Shaping a helical minibinder against an Anopheles TsetseEP domain protein

A leucine stood out in the helical binding site of the Anopheles Protein TsetseEP domain-containing protein: on a surface studded with arginines, it offered a nonpolar spot where two helices of a 68-residue minibinder met. All structures and binding outcomes described here came from computational prediction, and none was measured.

Target sequence: MMTKWLLVLGAFGSIVLYGASVECFLVEYQDELANISSLVVRDVSGSWAENNQLNGMLNRMILTEVAERTIEMRRRDEYIADLLREERDSLSDACVQFLEQYYTFYRSTWGVDLSNCVRYAYQDLDYDTFARFRPQASSAQRIIKTATYQVVRTLSMSDIFDWVKIREKLDEELQSYRATWSSYETTLREELDRHGDIASGTMGVLEQCIERALVDQQVDIEVMEDDIQTNCDGMAKVANKAGK

Starting binder sequence: MSENAVIEELIEALQEVIDEIEEKGKLSLKMHMRLLRAVRRLKKAGDDNEIIVELAKAFIEYLEKNYL

Structure prediction before any mutation:
């Protein structure tokens, strides 16, 4: 890329000494720009790698917590299903029918409640962590294109015989490129640090959400246990009245 | 049991997806299809898996949004 426009500049310069001076400076500037751009690419890639590692850790923590709690929720589900099966013959037909409808309805909500906890955790992470980091990392990568464009623009709009002025403009642009990158590098570091702090809070909220879902399941199970022990008390009284 | 084997496959697939995301920052087509097949098998294995199917959907929705 830089080699082609250096050749174009050489085609316009017919004074050997003057043209050689401009080409030497432009090669020097090309090398400097390439060095900075290489550091930008490396640092952005490193920031992406660190972001990926943090996200991997968070996903493992969420999966582990949910898997452990799912095992507990299934154990409680099996317990109440087995209890209903074992006590079936000691219950009125009306009580069995009521308990099976009750169980079927609430069992469907237990899974939804737990999965919503995961969805809420991911919504929190998606908004606070991914939505903020990705635009900054993408914008940082665009700095390279902007710097390259400014060089081309400066050369195309300048008097090629005034190499002192061209050099001054390119030096200013190089300093601006370094300063812009330093600012983005600071911003990316800040977003990665904030990401870690939010992740810790998200896990706390997740754990509380899951515990509430398990408490709600236990309440539903205790209602069914009580109805099993009393043959659905109100239904037993109604059945006894009707069937005598 | 066939049901336990399907559940184990789903968990294993999720762990491998998380490893891939940590290493590469993206979800490959191969691993995406593996997750979808595991969920489909879990749904076919019985209604008893509803809790796990809903959890798998939550993970897959997040992964599809952020890593495809």
């Amino acid at each position: 890329m830089m080699t082609k426009w250096l050749l174009v500049l050489g085609a316009f310069g017919s004074i050997v000494l003057y043209g050689a001076s401009v080409e030497c400076f432009l090669v020097e500037y090309q090398d400097e720009l390439a060095n900075i751009s290489s550091l930008v690419v490396r640092d952005v890639s490193g920031s992406w790698a660190e972001n990926n590692q943090l996200n991997g850790m968070l996903n493992r923590m969420i999966l582990t917590e949910v898997a452990e709690r799912t095992i507990e929720m299934r154990r409680r589900d099996e317990y109440i299903a087995d209890l209903l099966r074992e006590e079936r013959d000691s219950l009125s037909d009306a009580c069995v029918q009521f308990l099976e409808q009750y169980y079927t309805f609430y069992r469907s909500t237990w899974g939804v409640d737990l999965s919503n906890c995961v969805r809420y955790a991911y919504q929190d992470l998606d908004y606070d962590t991914f939505a903020r980091f990705r635009p900054q990392a993408s914008s940082a990568q665009r700095i390279i294109k902007t710097a390259t464009y400014q060089v081309v623009r400066t050369l195309s709009m300048s008097d090629i015989f005034d190499w002192v002025k061209i050099r001054e403009k390119l030096d200013e642009e190089l300093q601006s490129y370094r300063a812009t990158w330093s600012s983005y590098e600071t911003t990316l570091r800040e977003e990665l640090d904030r990401h870690g702090d939010i992740a810790s809070g998200t896990m706390g909220v997740l754990e509380q959400c899951i515990e509430r879902a398990l408490v709600d399941q236990q309440v539903d199970i205790e209602v069914m246990e009580d109805d099993i022990q009393t043959n659905c008390d109100g239904m037993a009284k109604v059945a006894n009245k009707a069937g005598k | 049991m066939s049901e336990n084997a399907v559940i184990e496959e789903l968990i294993e697939a999720l762990q491998e997806v998380i490893d891939e995301i940590e290493e590469k920052g993206k979800l490959s087509l191969k691993m995406h299809m593996r997750l979808l097949r595991a969920v489909r098998r879990l749904k076919k294995a019985g209604d008893d898996n509803e809790i796990i199917v809903e959890l798998a959907k939550a993970f897959i929705e997040y992964l599809e949004k952020n890593y495809l």

That leucine, target Leu63, lay against Leu14 and Ile18 of the binder's first helix and Phe59 of its third. Around them, acidic binder side chains paired with target Arg60, Arg74, Arg107 and Arg119. Each step mutated the running best, initially this starting binder, and was judged against it.

In step 1, Leu14Val + Lys57Arg was predicted to be strongly damaging. Binder Leu14 had rested on target Leu63, while Lys57 only grazed target Arg119. The variant could not be placed reliably, so its contacts were unknown. Valine is shorter than leucine and less suited to a helix, and it may have left Leu63 poorly covered.

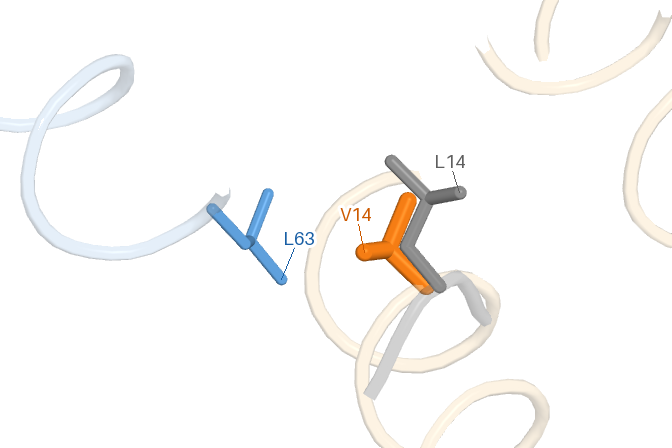
Leu14Val beside target Leu63, with the old side chain in gray, the new one in orange and the target in blue. In every panel, a dashed line is a polar contact in that particular model; the description keeps to bonds found in a majority of the models.

Step 2, Asp47Tyr + Asn49Tyr, was expected to reduce affinity sharply. Binder Asp47 had made a backbone hydrogen bond with target Arg107, and Asn49 had lightly touched target Arg74 and Arg107. No dependable complex emerged, perhaps because two aromatic rings crowded the start of the third helix.

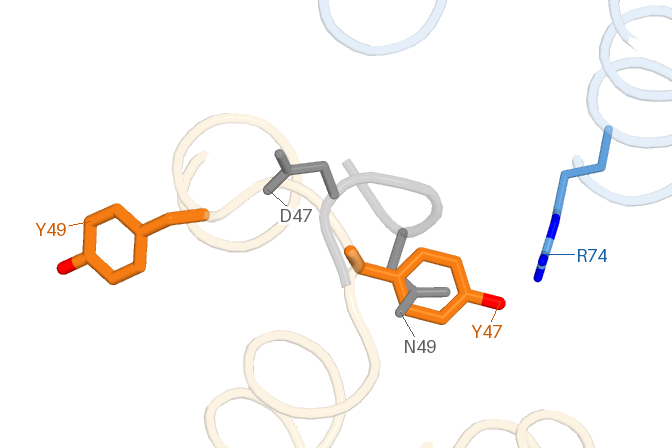
Asp47Tyr + Asn49Tyr, shown with target Arg74.

Asp19Met + Ala58Met, in step 3, was predicted to be very damaging. Binder Asp19 had formed a salt bridge with target Arg60, and Ala58 had sat against target Val118 and Arg119. The new arrangement was uncertain. Methionine cannot supply the lost charge, though its length at position 58 might also have mattered.

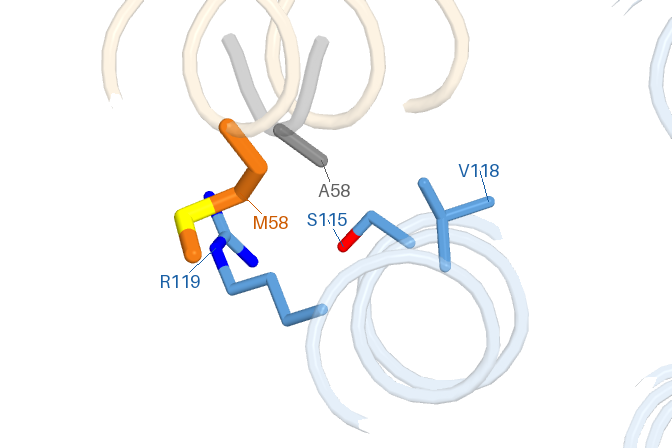
Ala58Met near target Ser115, Val118 and Arg119.

For step 4, Leu55Met + Ala58Ser, the prediction was greatly reduced affinity. Binder Leu55 had nestled among target Val66, Thr70, Leu114 and Ser115, one helical turn from binder Ala58. A flexible methionine and a polar serine may together have loosened this largely nonpolar seam, and the variant had no well-defined position on the target.

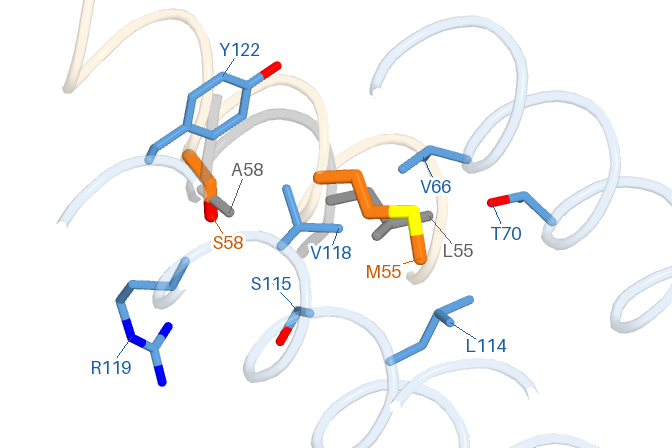
Leu55Met + Ala58Ser among target Val66, Thr70, Leu114, Ser115, Val118 and Arg119.

Step 5 introduced Ile51Thr + Glu54Gln, which was predicted to be severely damaging. Binder Ile51 had contacted target Met73 and Gly111, and Glu54 had paired with target Arg119. Neutralizing an acid beside an arginine was a plausible cost, but without a trustworthy complex or a single mutant, the cause remained open.

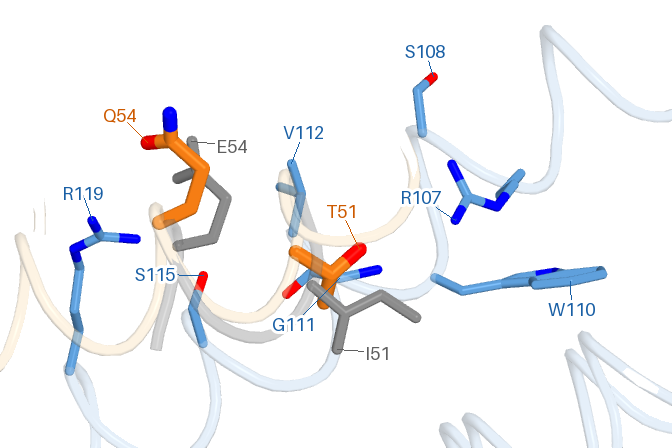
Ile51Thr + Glu54Gln alongside target Arg107, Gly111, Ser115 and Arg119.

In step 6, Ile7Gln + Leu55Met was expected to reduce affinity greatly. Binder Ile7 had leaned on target Arg74, whose hydrocarbon stem can support a nonpolar partner. No new contacts could be assigned. Methionine at binder position 55 had also featured in step 4, which cast suspicion on it without clearing the polar glutamine.

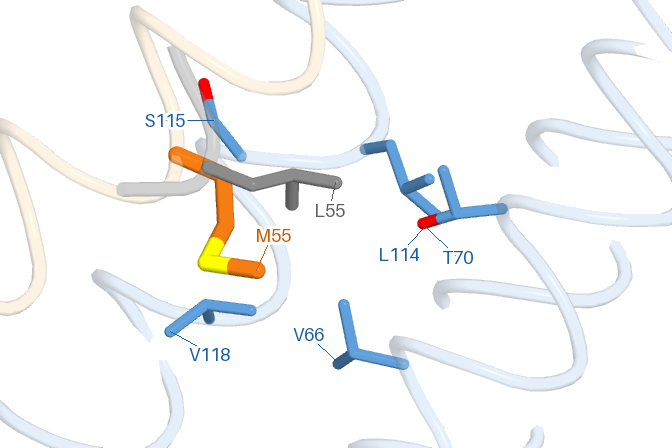
Leu55Met facing target Val66, Thr70, Leu114, Ser115 and Val118.

Ile11Val + Ile21Glu followed in step 7 and was predicted to be highly damaging. Binder Ile11 had only brushed target Leu63, as Ile21 had target Asn52. Such slight contacts did not explain why the variant lacked a settled binding mode, and the mutations may instead have disturbed the binder's own helical packing.

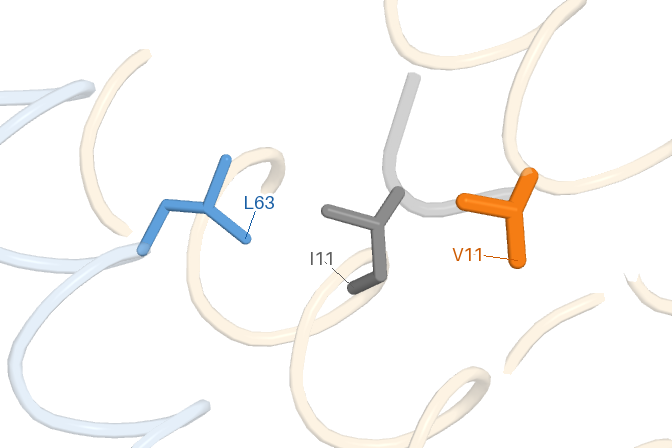
Ile11Val next to target Leu63.

With Leu14Lys + Glu54Leu, step 8 was expected to reduce affinity steeply. It put a charge where binder Leu14 had covered target Leu63 and removed the acid that had paired with target Arg119. Either mismatch could have accounted for the absence of a credible complex. The starting binder remained the running best.

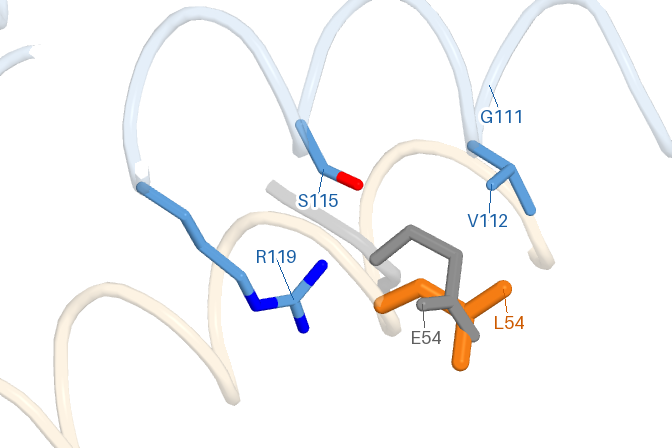
Glu54Leu with target Gly111, Val112, Ser115 and Arg119.

In step 9, Gln15Glu + Leu55Ile was predicted to be advantageous, and it became the running best. Binder Ile55 kept the contacts with target Thr70, Leu114 and Ser115 but gave up Val66, which binder Phe59 now reached. Binder Ile51 gained contact with target Asp77, while binder Asp48 lost its salt bridge to target Arg107. Position 15 only skimmed target Leu63 before and after. Isoleucine may have let the nonpolar seam settle differently, or the extra negative charge may have suited the arginine-rich site; the two effects were not separated.

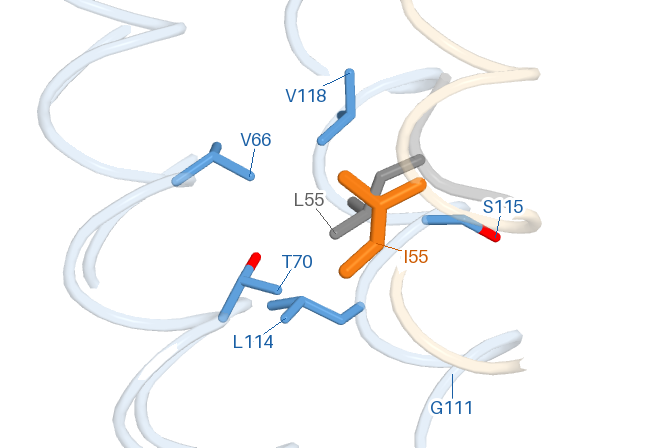
Leu55Ile amid target Val66, Thr70, Gly111, Leu114, Ser115 and Val118.

Step 10, Asp48Asn + Ile55Ala, was predicted to be strongly damaging and was not retained. Binder Asp48 had held a backbone hydrogen bond with target Arg107, which asparagine could in principle preserve. Alanine, however, could hardly fill the space Ile55 had occupied against target Thr70, Leu114 and Ser115. A cavity seemed the likelier cause, although there was no reliable structure to confirm it.

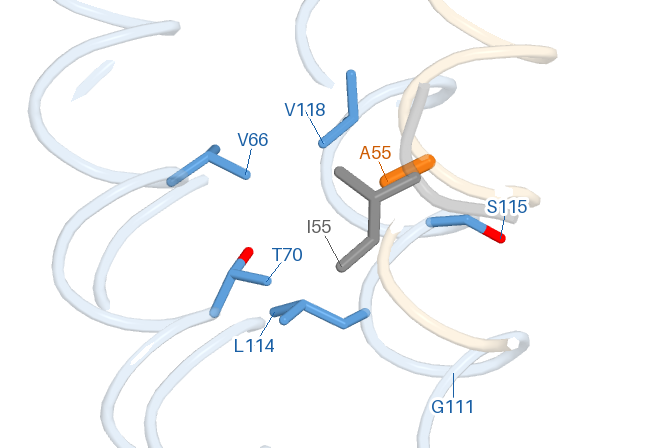
Ile55Ala opposite target Val66, Thr70, Leu114 and Ser115.

Asn4Asp + Ile52Thr, in step 11, was expected to enhance affinity, and both mutations were carried forward. Binder Asn4 had lacked a consistent partner, whereas Asp4 formed a salt bridge with target Arg74. Binder Ile52 had pressed against target Thr70 and Arg74, which the smaller Thr52 touched only lightly, and binder Glu54 gained contact with target Val112. The pair suggested that polar, acidic surroundings suited Arg74 well enough to offset some lost packing.

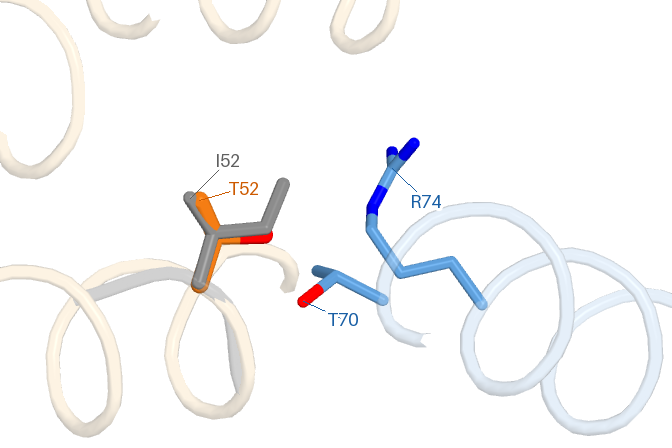
Ile52Thr beside target Thr70 and Arg74.

Step 12 introduced Glu3Ser + Ile51Ser, which was predicted to be advantageous and gave the new running best. Binder Ile51 had lain against target Met73, Asp77 and Gly111; Ser51 instead hydrogen-bonded to the backbone of target Arg107. Binder Ser3 made only glancing contact with target Arg74, where Glu3 had formed a salt bridge, but binder Thr52 now hydrogen-bonded to that arginine. There were apparent costs: binder Asp4 came close to the like-charged target Glu78, binder Glu50 lost a salt bridge to Arg107, and binder Glu54 left target Val112. The hydrogen bonds from small side chains may have outweighed these losses.

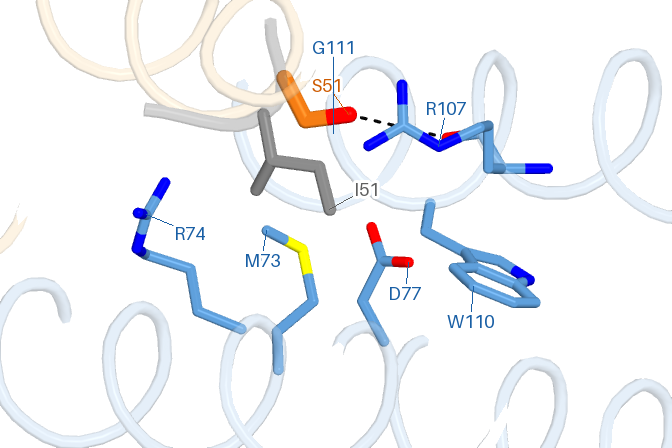
Ile51Ser with target Met73, Asp77, Arg107 and Gly111.

In step 13, Ser51Asp + Ala58Ile was predicted to be tolerated without benefit, so the running best stood. Binder Asp51 rested on target Gly111 in place of serine's hydrogen bond. Ile58 kept alanine's contacts with target Ser115, Val118 and Arg119 and added Tyr122, while binder Tyr62 met target Asp126. However, binder Ile55, Glu61 and Asn66 lost their respective links to target Thr70, Arg119 and Arg134. Gains and losses apparently cancelled.

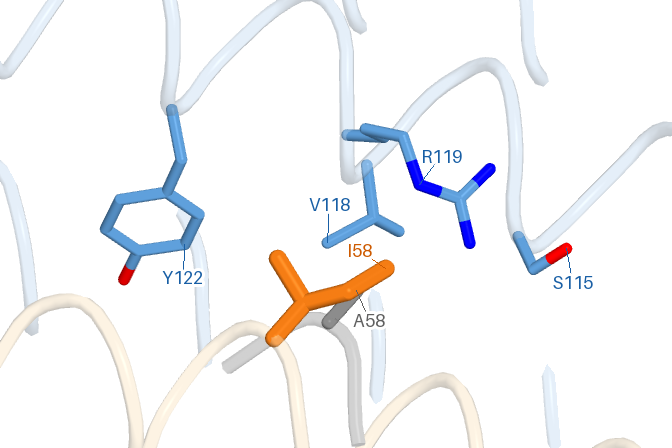
Ala58Ile facing target Ser115, Val118, Arg119 and Tyr122.

For step 14, Glu22Gln + Ile55His, a large reduction in affinity was expected, and the variant was dropped. Binder Glu22 had touched target Gln53 and paired with Arg60, while Ile55 had fitted among target Thr70, Gly111, Leu114 and Ser115. No convincing placement was found. Glutamine lacks the charge for a salt bridge, and histidine's polar ring was probably a poor substitute for isoleucine.

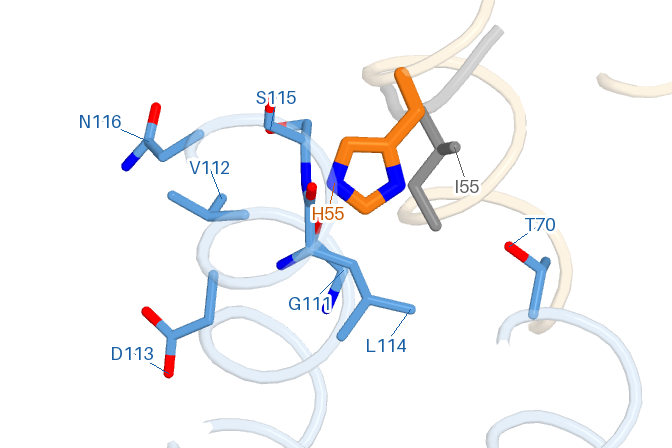
Ile55His near target Thr70, Gly111, Leu114 and Ser115.

Leu29His + Ala58Ile, in step 15, was expected to leave affinity about unchanged and was not adopted. Position 29, on the binder's second helix, had no lasting target contact with either side chain. Ile58 reached target Tyr122 but left Ser115, and binder Ile55 again parted from target Thr70. Binder Asp4 and Asp48 regained salt bridges to target Arg74 and Arg107, possibly balancing the lost hydrogen bonds of binder Ser51 and Thr52.

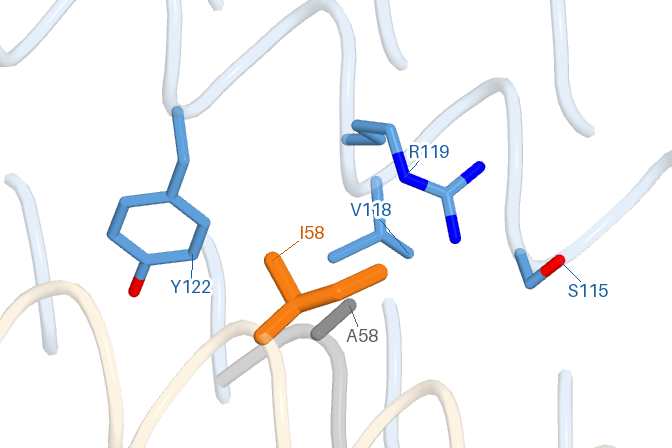
Ala58Ile shown with target Ser115, Val118, Arg119 and Tyr122.

Step 16, Ile7Leu + Ala58Ile, was predicted to be tolerated but did not displace the running best. Binder Leu7 lay against target Arg74 as isoleucine had, and Ile58 again exchanged target Ser115 for Tyr122. Binder Asp4 paired with Arg74, binder Glu22 shifted from target Gln53 to Gly56 and the Met57 backbone, and binder Ser51 lost its hydrogen bond. Binder Ile55 left target Thr70, as in every Ala58Ile variant, suggesting that added bulk at position 58 eased the neighboring turn away from the target.

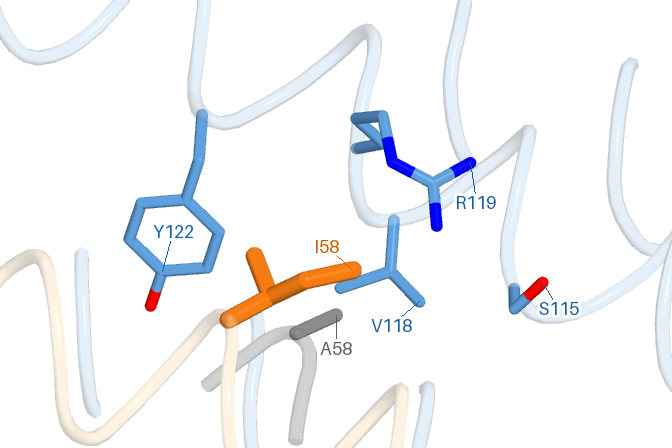
Ala58Ile alongside target Ser115, Val118, Arg119 and Tyr122.

The best design overall came from step 12. It carried Glu3Ser + Asn4Asp + Gln15Glu + Ile51Ser + Ile52Thr + Leu55Ile, had a confidently modelled interface, and was expected to show greatly enhanced affinity over the start.

Final binder sequence: MSSDAVIEELIEALEEVIDEIEEKGKLSLKMHMRLLRAVRRLKKAGDDNESTVEIAKAFIEYLEKNYL

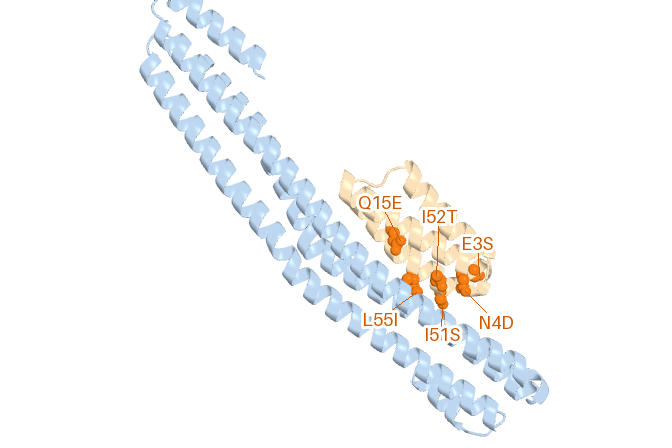
The whole final complex, with the target in pale blue, the binder in pale orange and side chains that differ from the start as orange spheres.

The predictions favored a nonpolar center, with binder Leu14, Ile18 and Phe59 around target Leu63 and a branched aliphatic residue at position 55, isoleucine in the best design, against target Thr70 and Leu114. Alanine sufficed at binder position 58, where isoleucine brought no evident gain. Near target Arg74 and Arg107, the favored designs had small hydrogen-bonding residues at positions 51 and 52, with isoleucine or leucine at 7. Complementary charges lined the rim: binder Asp19 and Glu22 faced target Arg60, binder Glu61 faced target Arg119, and binder Lys65 faced target Asp126.

The predictions disfavored variants that shortened or charged binder Leu14, put methionine, alanine or histidine at 55, placed tyrosines at 47 and 49, changed Ile11 and Ile21 together, or removed the acids at 19, 22 or 54. Because every mutation arrived with a partner, these cautions applied more firmly to the combinations tried than to any single residue.